The target was a DUF1036 domain-containing protein from Bacillus, or possibly one domain of it: MPLHFRNDTGKTIWLAIGYSDNNCTNDPWRKEGWWKINPRSNVTVYTGPTKNRYFYYYAYTTNHENVWNGNYQVDLPSHVFSRCWSEPGGERVGMKELRATADDYTMELYIK

The starting design was a 63-residue minibinder: MSEELRRFLAFLAELRRAYRAARDRDEGDRVHAEHFDRAPDPDEEGQRLYRAVVRELEREGFQ

Folding the sequences together gives this model.
Amino acid sequence: MPLHFRNDTGKTIWLAIGYSDNNCTNDPWRKEGWWKINPRSNVTVYTGPTKNRYFYYYAYTTNHENVWNGNYQVDLPSHVFSRCWSEPGGERVGMKELRATADDYTMELYIK
Amino acid sequence: MSEELRRFLAFLAELRRAYRAARDRDEGDRVHAEHFDRAPDPDEEGQRLYRAVVRELEREGFQ
């Protein structure tokens, strides 16, 4: 613990995440957003155990000039949210999977 | 307390009132989206408060 995201770009990033939550009964995953990450800054998005656990994320820069997406489909509201993964509503996007390989894990977002 | 934070706290108070008046999640989401379109741009503290308020509201459920 914890999980951080670092914005390694000169642009503002908006970020949503997915993580395991046993309080969600139909599908034990929760989705939360949005974090606004200022250029060259980081945020802490999850304070639970991280080592050898899977997380999901979707991120974009202003005007969606850059997008970090993947294959894990989910509905994301346009406003701030915290709800179980399977709840409908919002835009359907693909989240990217990551596996945190250590405690105190930082995922770096950059533009190649 | 800065003027920006004061304005943002007022936004959160109005959001809380409007969301709690909703009958179901669909209405709550519609109300929230309308307020979000007019939200002031908060600093990091304001953003943390926003997420905390939303967690509270979405956990409470509806009548």

The binder's second and third helices lay against the target's Glu32 to Lys36 and His79 to Arg83, a site mixing aromatic, aliphatic and charged side chains. All structures here, and all judgments of whether binding rose, fell or held, were computed rather than measured. Each trial was compared with the baseline, the best design so far.

The first trial changed Arg55 to Gln and Glu58 to Trp. Arg55 had formed a salt bridge with the target's Glu32, while Glu58 paired with its Arg83 and touched Phe81 and Ser82. Predicted affinity fell sharply. The variant could not be placed reliably on the target, perhaps because two charge pairs disappeared at once.

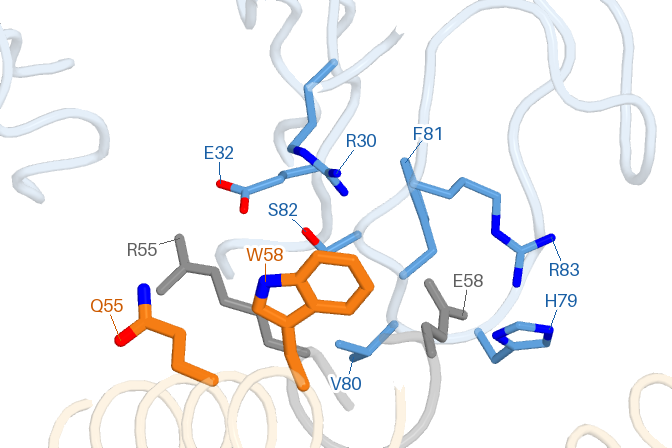
Arg55 to Gln and Glu58 to Trp, overlaid on the earlier pose near the target's Glu32 and Arg83, with old side chains gray, new ones orange and target residues blue. The close-ups each come from a single predicted structure, whose polar contacts are dashed; the text counts only contacts that most of the models share.

Next came Leu15 to Met and Arg51 to Phe. Leu15, in the first helix, had no steady target contact, and Arg51, in the third, rested on the target's Trp35. The modelled interaction became much stronger, and this became the baseline. Phe51 spread across the target's Glu32, Gly33, Trp34, Trp35 and Val80, while Met15 stayed clear. A flat, nonpolar ring probably suited this patch better than a charged chain, though neither replacement was tested alone.

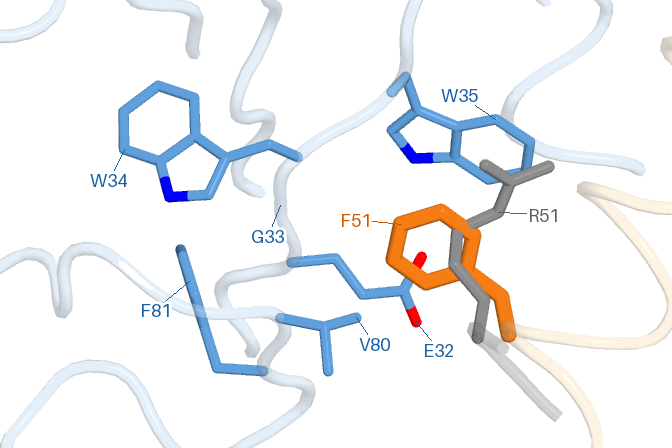
Arg51 to Phe beside the target's Glu32 through Trp35 and Val80.

The third trial changed Phe36 to Thr and Arg59 to Tyr. Phe36 had lain against the target's Trp14, Trp34, His79 and Val80, and Arg59 paired with its Asp21, close to its Arg30. The predicted outcome was a loss. Thr36 made only a hydrogen bond to the Val80 backbone, while Tyr59 hydrogen-bonded to Asp21 and Arg30. These new bonds apparently did not repay the lost ring packing and salt bridge.

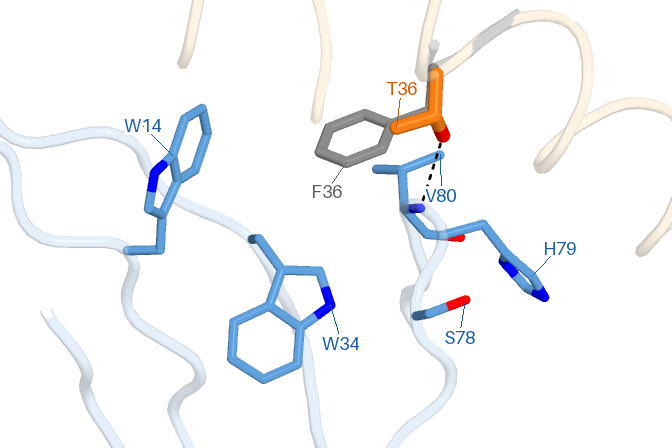
Phe36 to Thr near the target's Trp14, Trp34, His79 and Val80.

Arg48 to Gln was then tried with Glu58 to Pro. Arg48 had touched the target's Trp35, and Glu58 held its Ser82 and Arg83. Computed affinity dropped. Gln48 kept Trp35 and reached the target's Thr44 backbone, but Pro58 had no lasting contact. Proline both removes the charge pair and tends to disrupt a helix, making it the likelier cause.

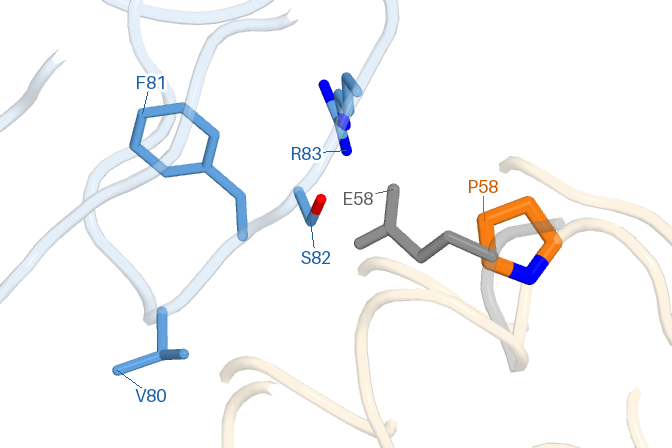
Glu58 to Pro near the target's Ser82 and Arg83.

The fifth trial made a single replacement, Phe51 to Tyr, at the ring covering the target's Glu32 through Trp35 and Val80. The modelled interaction weakened greatly. The binder shifted, leaving Tyr51 against Trp14 and Val80. Tyrosine adds only a hydroxyl, so the original spot may have had no room or partner for that polar tip.

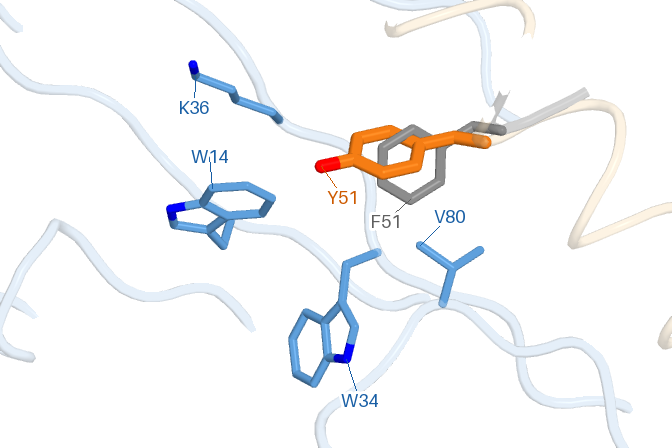
Phe51 to Tyr near the target's Trp14, Trp34 and Val80, with the old binder overlaid on the new pose.

Phe51 to Trp followed at the same patch, together with Asp29 to Asn. Asp29, in the second helix, had touched the target's His79 and paired with its Arg83. Binding was predicted to suffer. Trp51 kept the old contacts and added Phe81, but Asn29 offered Arg83 only a hydrogen bond, and the binder's Glu44 lost hold of the target's Val43 and Thr44. Either the lost charge or the bulkier ring could have been responsible.

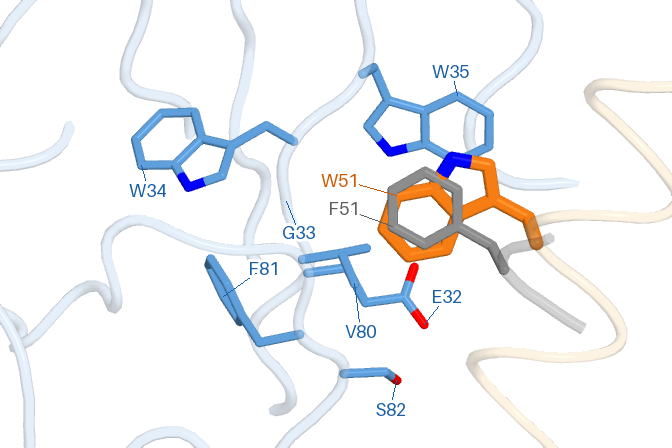
Phe51 to Trp beside the target's Glu32 through Trp35, Val80 and Phe81.

The seventh trial changed His32 to Leu, where the binder's second helix met the target's His79 and Val80. Predicted affinity rose, giving a new baseline. Leu32 touched the same two residues. The histidine had already lost its starting hydrogen bond to His79, so a nonpolar side chain plausibly filled the space without the cost of burying polar atoms.

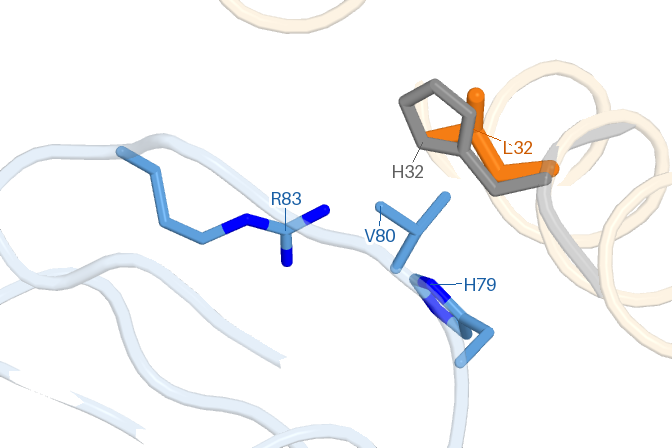
His32 to Leu beside the target's His79 and Val80.

Then came the binder's Arg30 to Ala, at a second-helix position with no steady target contact. The modelled interaction kept about the same strength, so the baseline stood. Ala30 also stayed off the target, suggesting that this side chain mattered little to the interface.

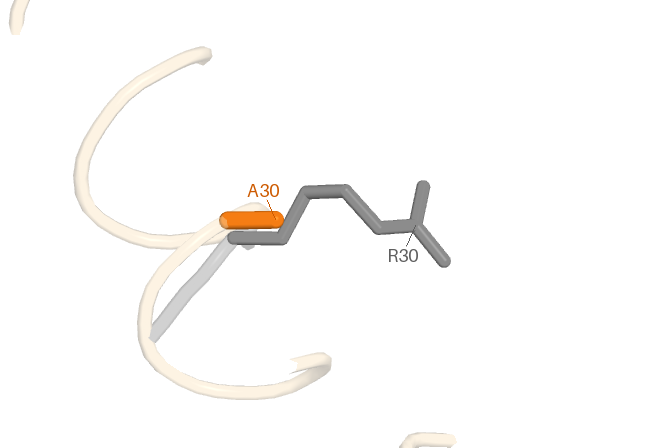
The binder's Arg30 to Ala, with no target residue close enough to draw.

The ninth trial combined Phe36 to Val with Tyr50 to His. Phe36 had covered the target's Trp34, His79 and Val80, and Tyr50 also leaned on Val80. The computed outcome was a large loss. Val36 reached only His79, while His50 still touched Val80. Shrinking both side chains probably left this hydrophobic surface poorly covered.

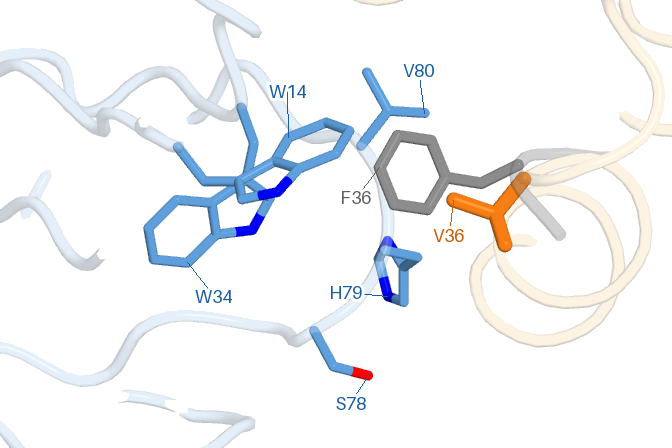
Phe36 to Val near the target's Trp34, His79 and Val80.

Leu5 to Asp and Phe11 to Trp both fell in the first helix, where neither residue had engaged the target. Predicted affinity was about level, and the baseline was kept. The new residues made no steady target contact either, which probably explains the tolerance.

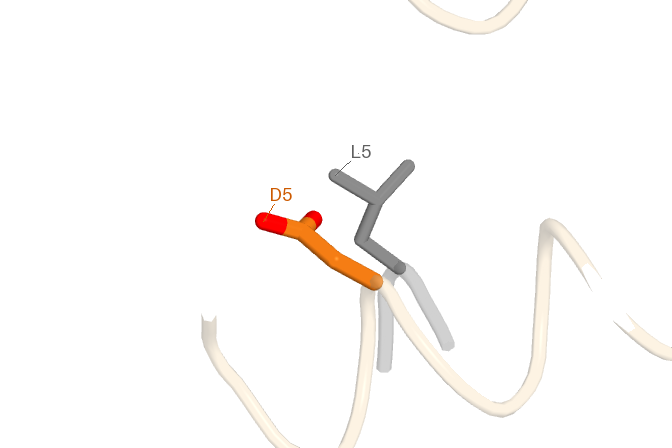
Leu5 to Asp, with no target residue nearby.

The eleventh trial changed Asp29 to Leu and Phe51 to Leu, altering a partner of the target's His79 and Arg83 and the ring on its Trp34 and Trp35 patch. The modelled interaction lost strength. Leu29 only grazed its old partners, and Leu51 kept most of the patch but missed Trp34. Nonpolar character alone seemed unable to replace the charge, the ring, or both.

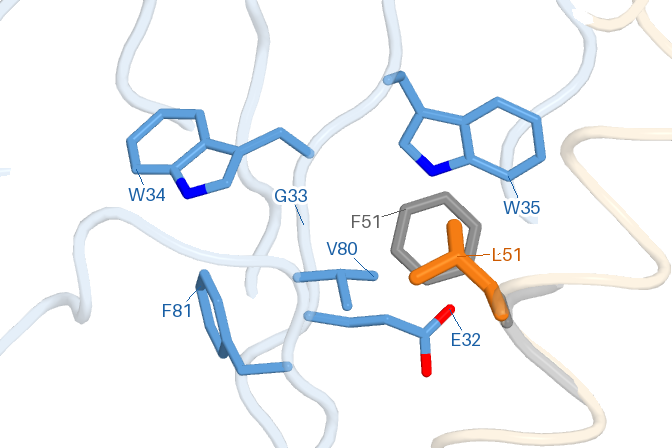
Phe51 to Leu beside the target's Glu32 through Trp35 and Val80.

Next were Arg16 to Gln in the first helix and Glu34 to Arg in the second, neither at a position in steady contact with the target. The predicted outcome was an improvement, and both entered the baseline. The new side chains also stayed off the target, so the contacts do not explain the gain.

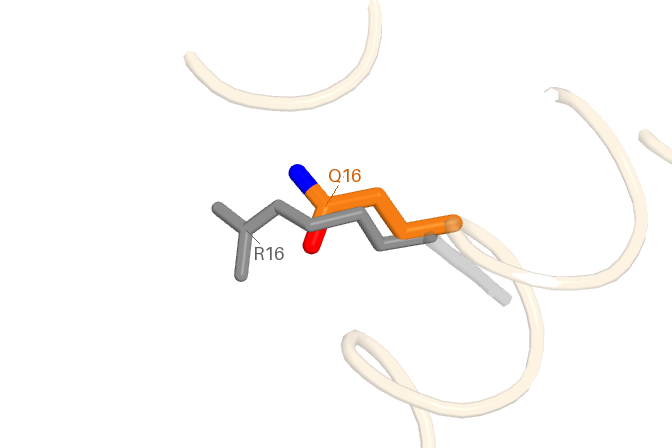
Arg16 to Gln, with no target residue within drawing range.

The thirteenth trial paired Phe51 to Val with Glu58 to Tyr. Phe51 had still covered its patch, and Glu58 bonded to the target's Ser82 backbone and Arg83. Computed affinity fell steeply. Val51 reached only the target's Glu32 and Trp35, and Tyr58 merely brushed Ser82. Lost packing and a lost salt bridge could both have contributed.

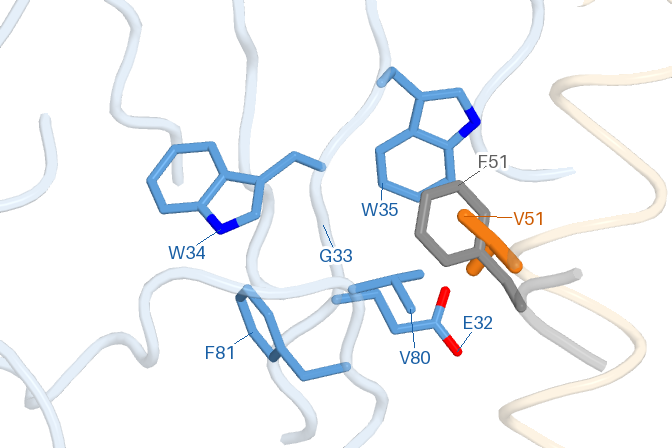
Phe51 to Val near the target's Glu32 through Trp35 and Val80.

Arg48 to Tyr came with Tyr50 to Phe. Arg48 had hydrogen-bonded to the target's Thr44 backbone, and Tyr50 rested on its Val80. The modelled interaction was far weaker. Tyr48 settled against the target's Trp35 and Thr47, but Phe50 scarcely met Val80, and the binder's Leu32 and Phe36 both left His79. The new contacts may have come at the cost of the second helix's fit.

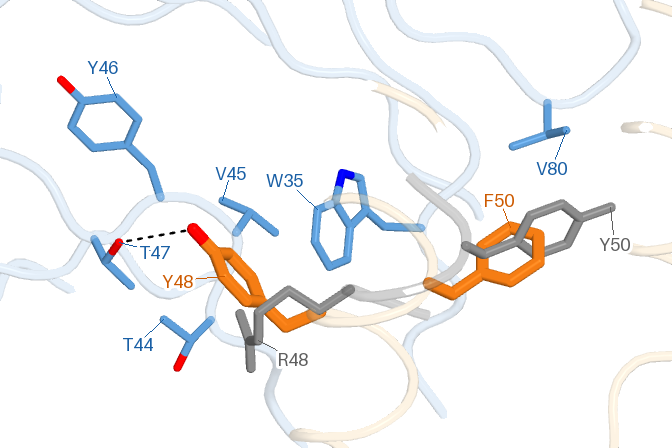
Arg48 to Tyr and Tyr50 to Phe near the target's Trp35, Thr44, Thr47 and Val80.

The fifteenth trial changed Tyr50 to Trp and Arg59 to Glu. Tyr50 had touched the target's Val80, while Arg59 sat near the like charge of its Arg30. The predicted outcome was essentially no change, leaving the baseline in place. Trp50 kept Val80, and Glu59 paired with Arg30 but approached the target's Asp21. With both charges nearby, the reversal may simply have traded one repulsion for another.

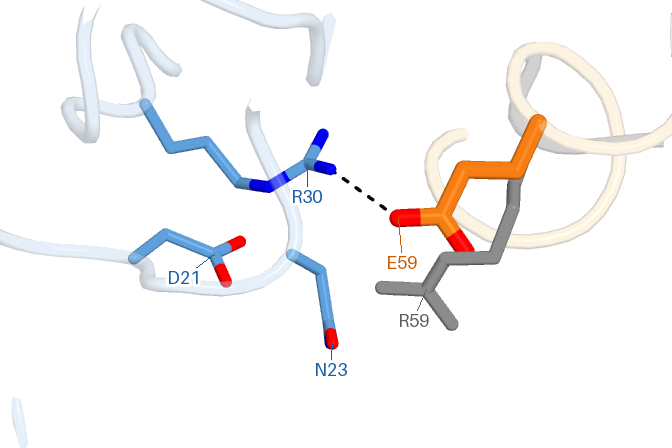
Arg59 to Glu near the target's Asp21, Asn23 and Arg30.

Tyr50 to Asp and Phe51 to Val then altered two neighbors that had both touched the target's Val80. Predicted affinity dropped sharply. Asp50 made no steady contact, and Val51 again reached only the target's Glu32 and Trp35. Both short side chains had lost Val80, a likely reason for the decline.

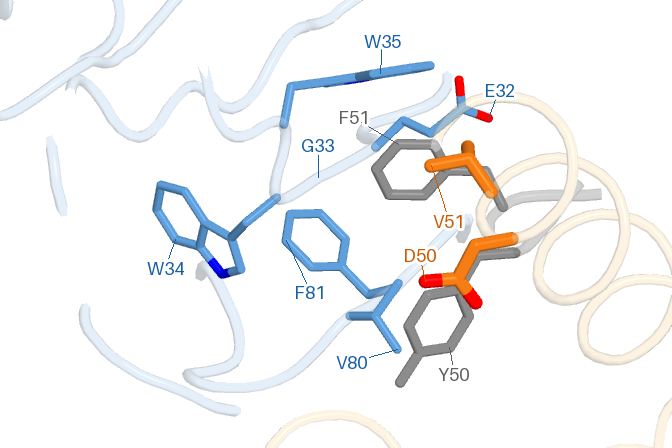
Tyr50 to Asp and Phe51 to Val near the target's Glu32, Trp35 and Val80.

The seventeenth trial changed Ala33 to Ile and Phe36 to Tyr. Both residues had touched the target's His79, and Phe36 also met its Trp34 and Val80. The modelled interaction lost much of its strength. Ile33 kept His79, but Tyr36 lost Trp34, and the binder's Asp29 slipped off His79. The extra bulk or the hydroxyl may have disturbed a close fit.

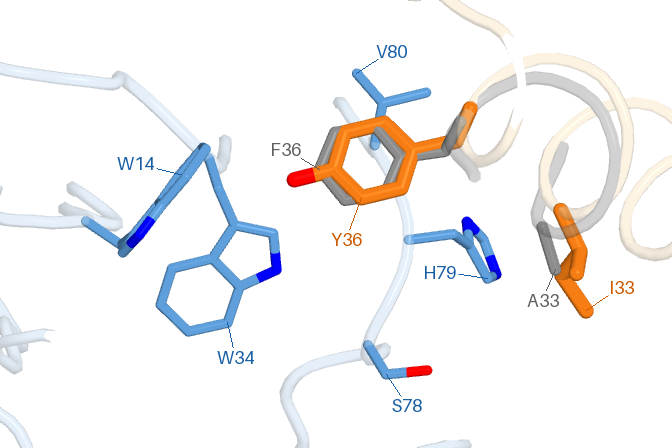
Ala33 to Ile and Phe36 to Tyr near the target's Trp34, His79 and Val80.

Arg25 to Pro replaced a second-helix residue that had paired with the target's Glu87 while lying near its Arg83. The computed outcome was about even, and the baseline stayed. Pro25 had no steady target contact, so the lost attraction and the relieved repulsion may have roughly cancelled.

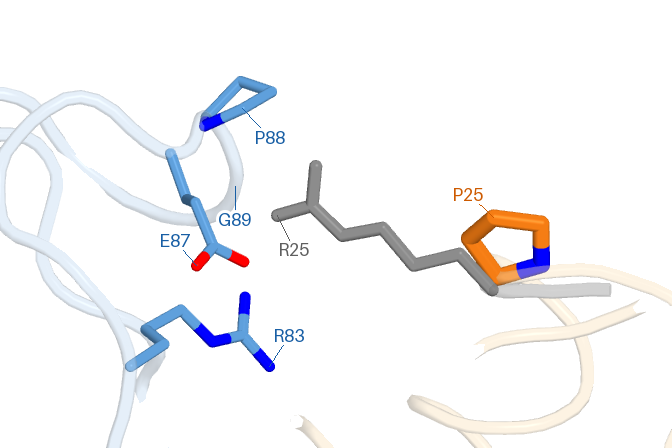
Arg25 to Pro near the target's Arg83 and Glu87.

The best design overall came from the twelfth trial and carried Leu15 to Met, Arg16 to Gln, His32 to Leu, Glu34 to Arg and Arg51 to Phe. It had a confidently modelled interface and far stronger predicted binding than the start.

Its sequence was: MSEELRRFLAFLAEMQRAYRAARDRDEGDRVLARHFDRAPDPDEEGQRLYFAVVRELEREGFQ

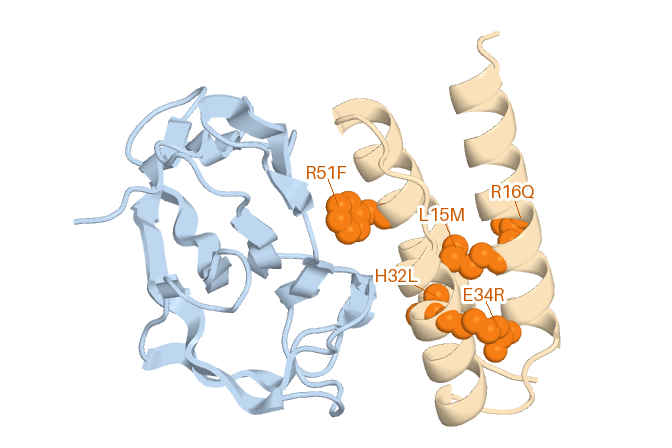
The final complex, with the target pale blue, the binder pale orange and side chains that differ from the start as orange spheres.

For this target, the predictions favored a hydrophobic center bordered by matched charges. The binder's Phe51 covered the target's Glu32 through Trp35 and Val80, while Leu32, Ala33 and Phe36 gathered around His79. Position 50 did best with a large aromatic, Tyr or Trp, against Val80. At the border, the favored designs kept Asp29 and Glu58 for the target's Arg83, and Arg55 for its Glu32. Binder positions 25, 30 and 59 appeared more forgiving.

The predictions argued against a hydroxyl on the ring at 51. With less certainty, since these replacements came in pairs, they also disfavored other departures from Phe at 51 or 36, small polar residues at 50, and giving up the acids that faced Arg83.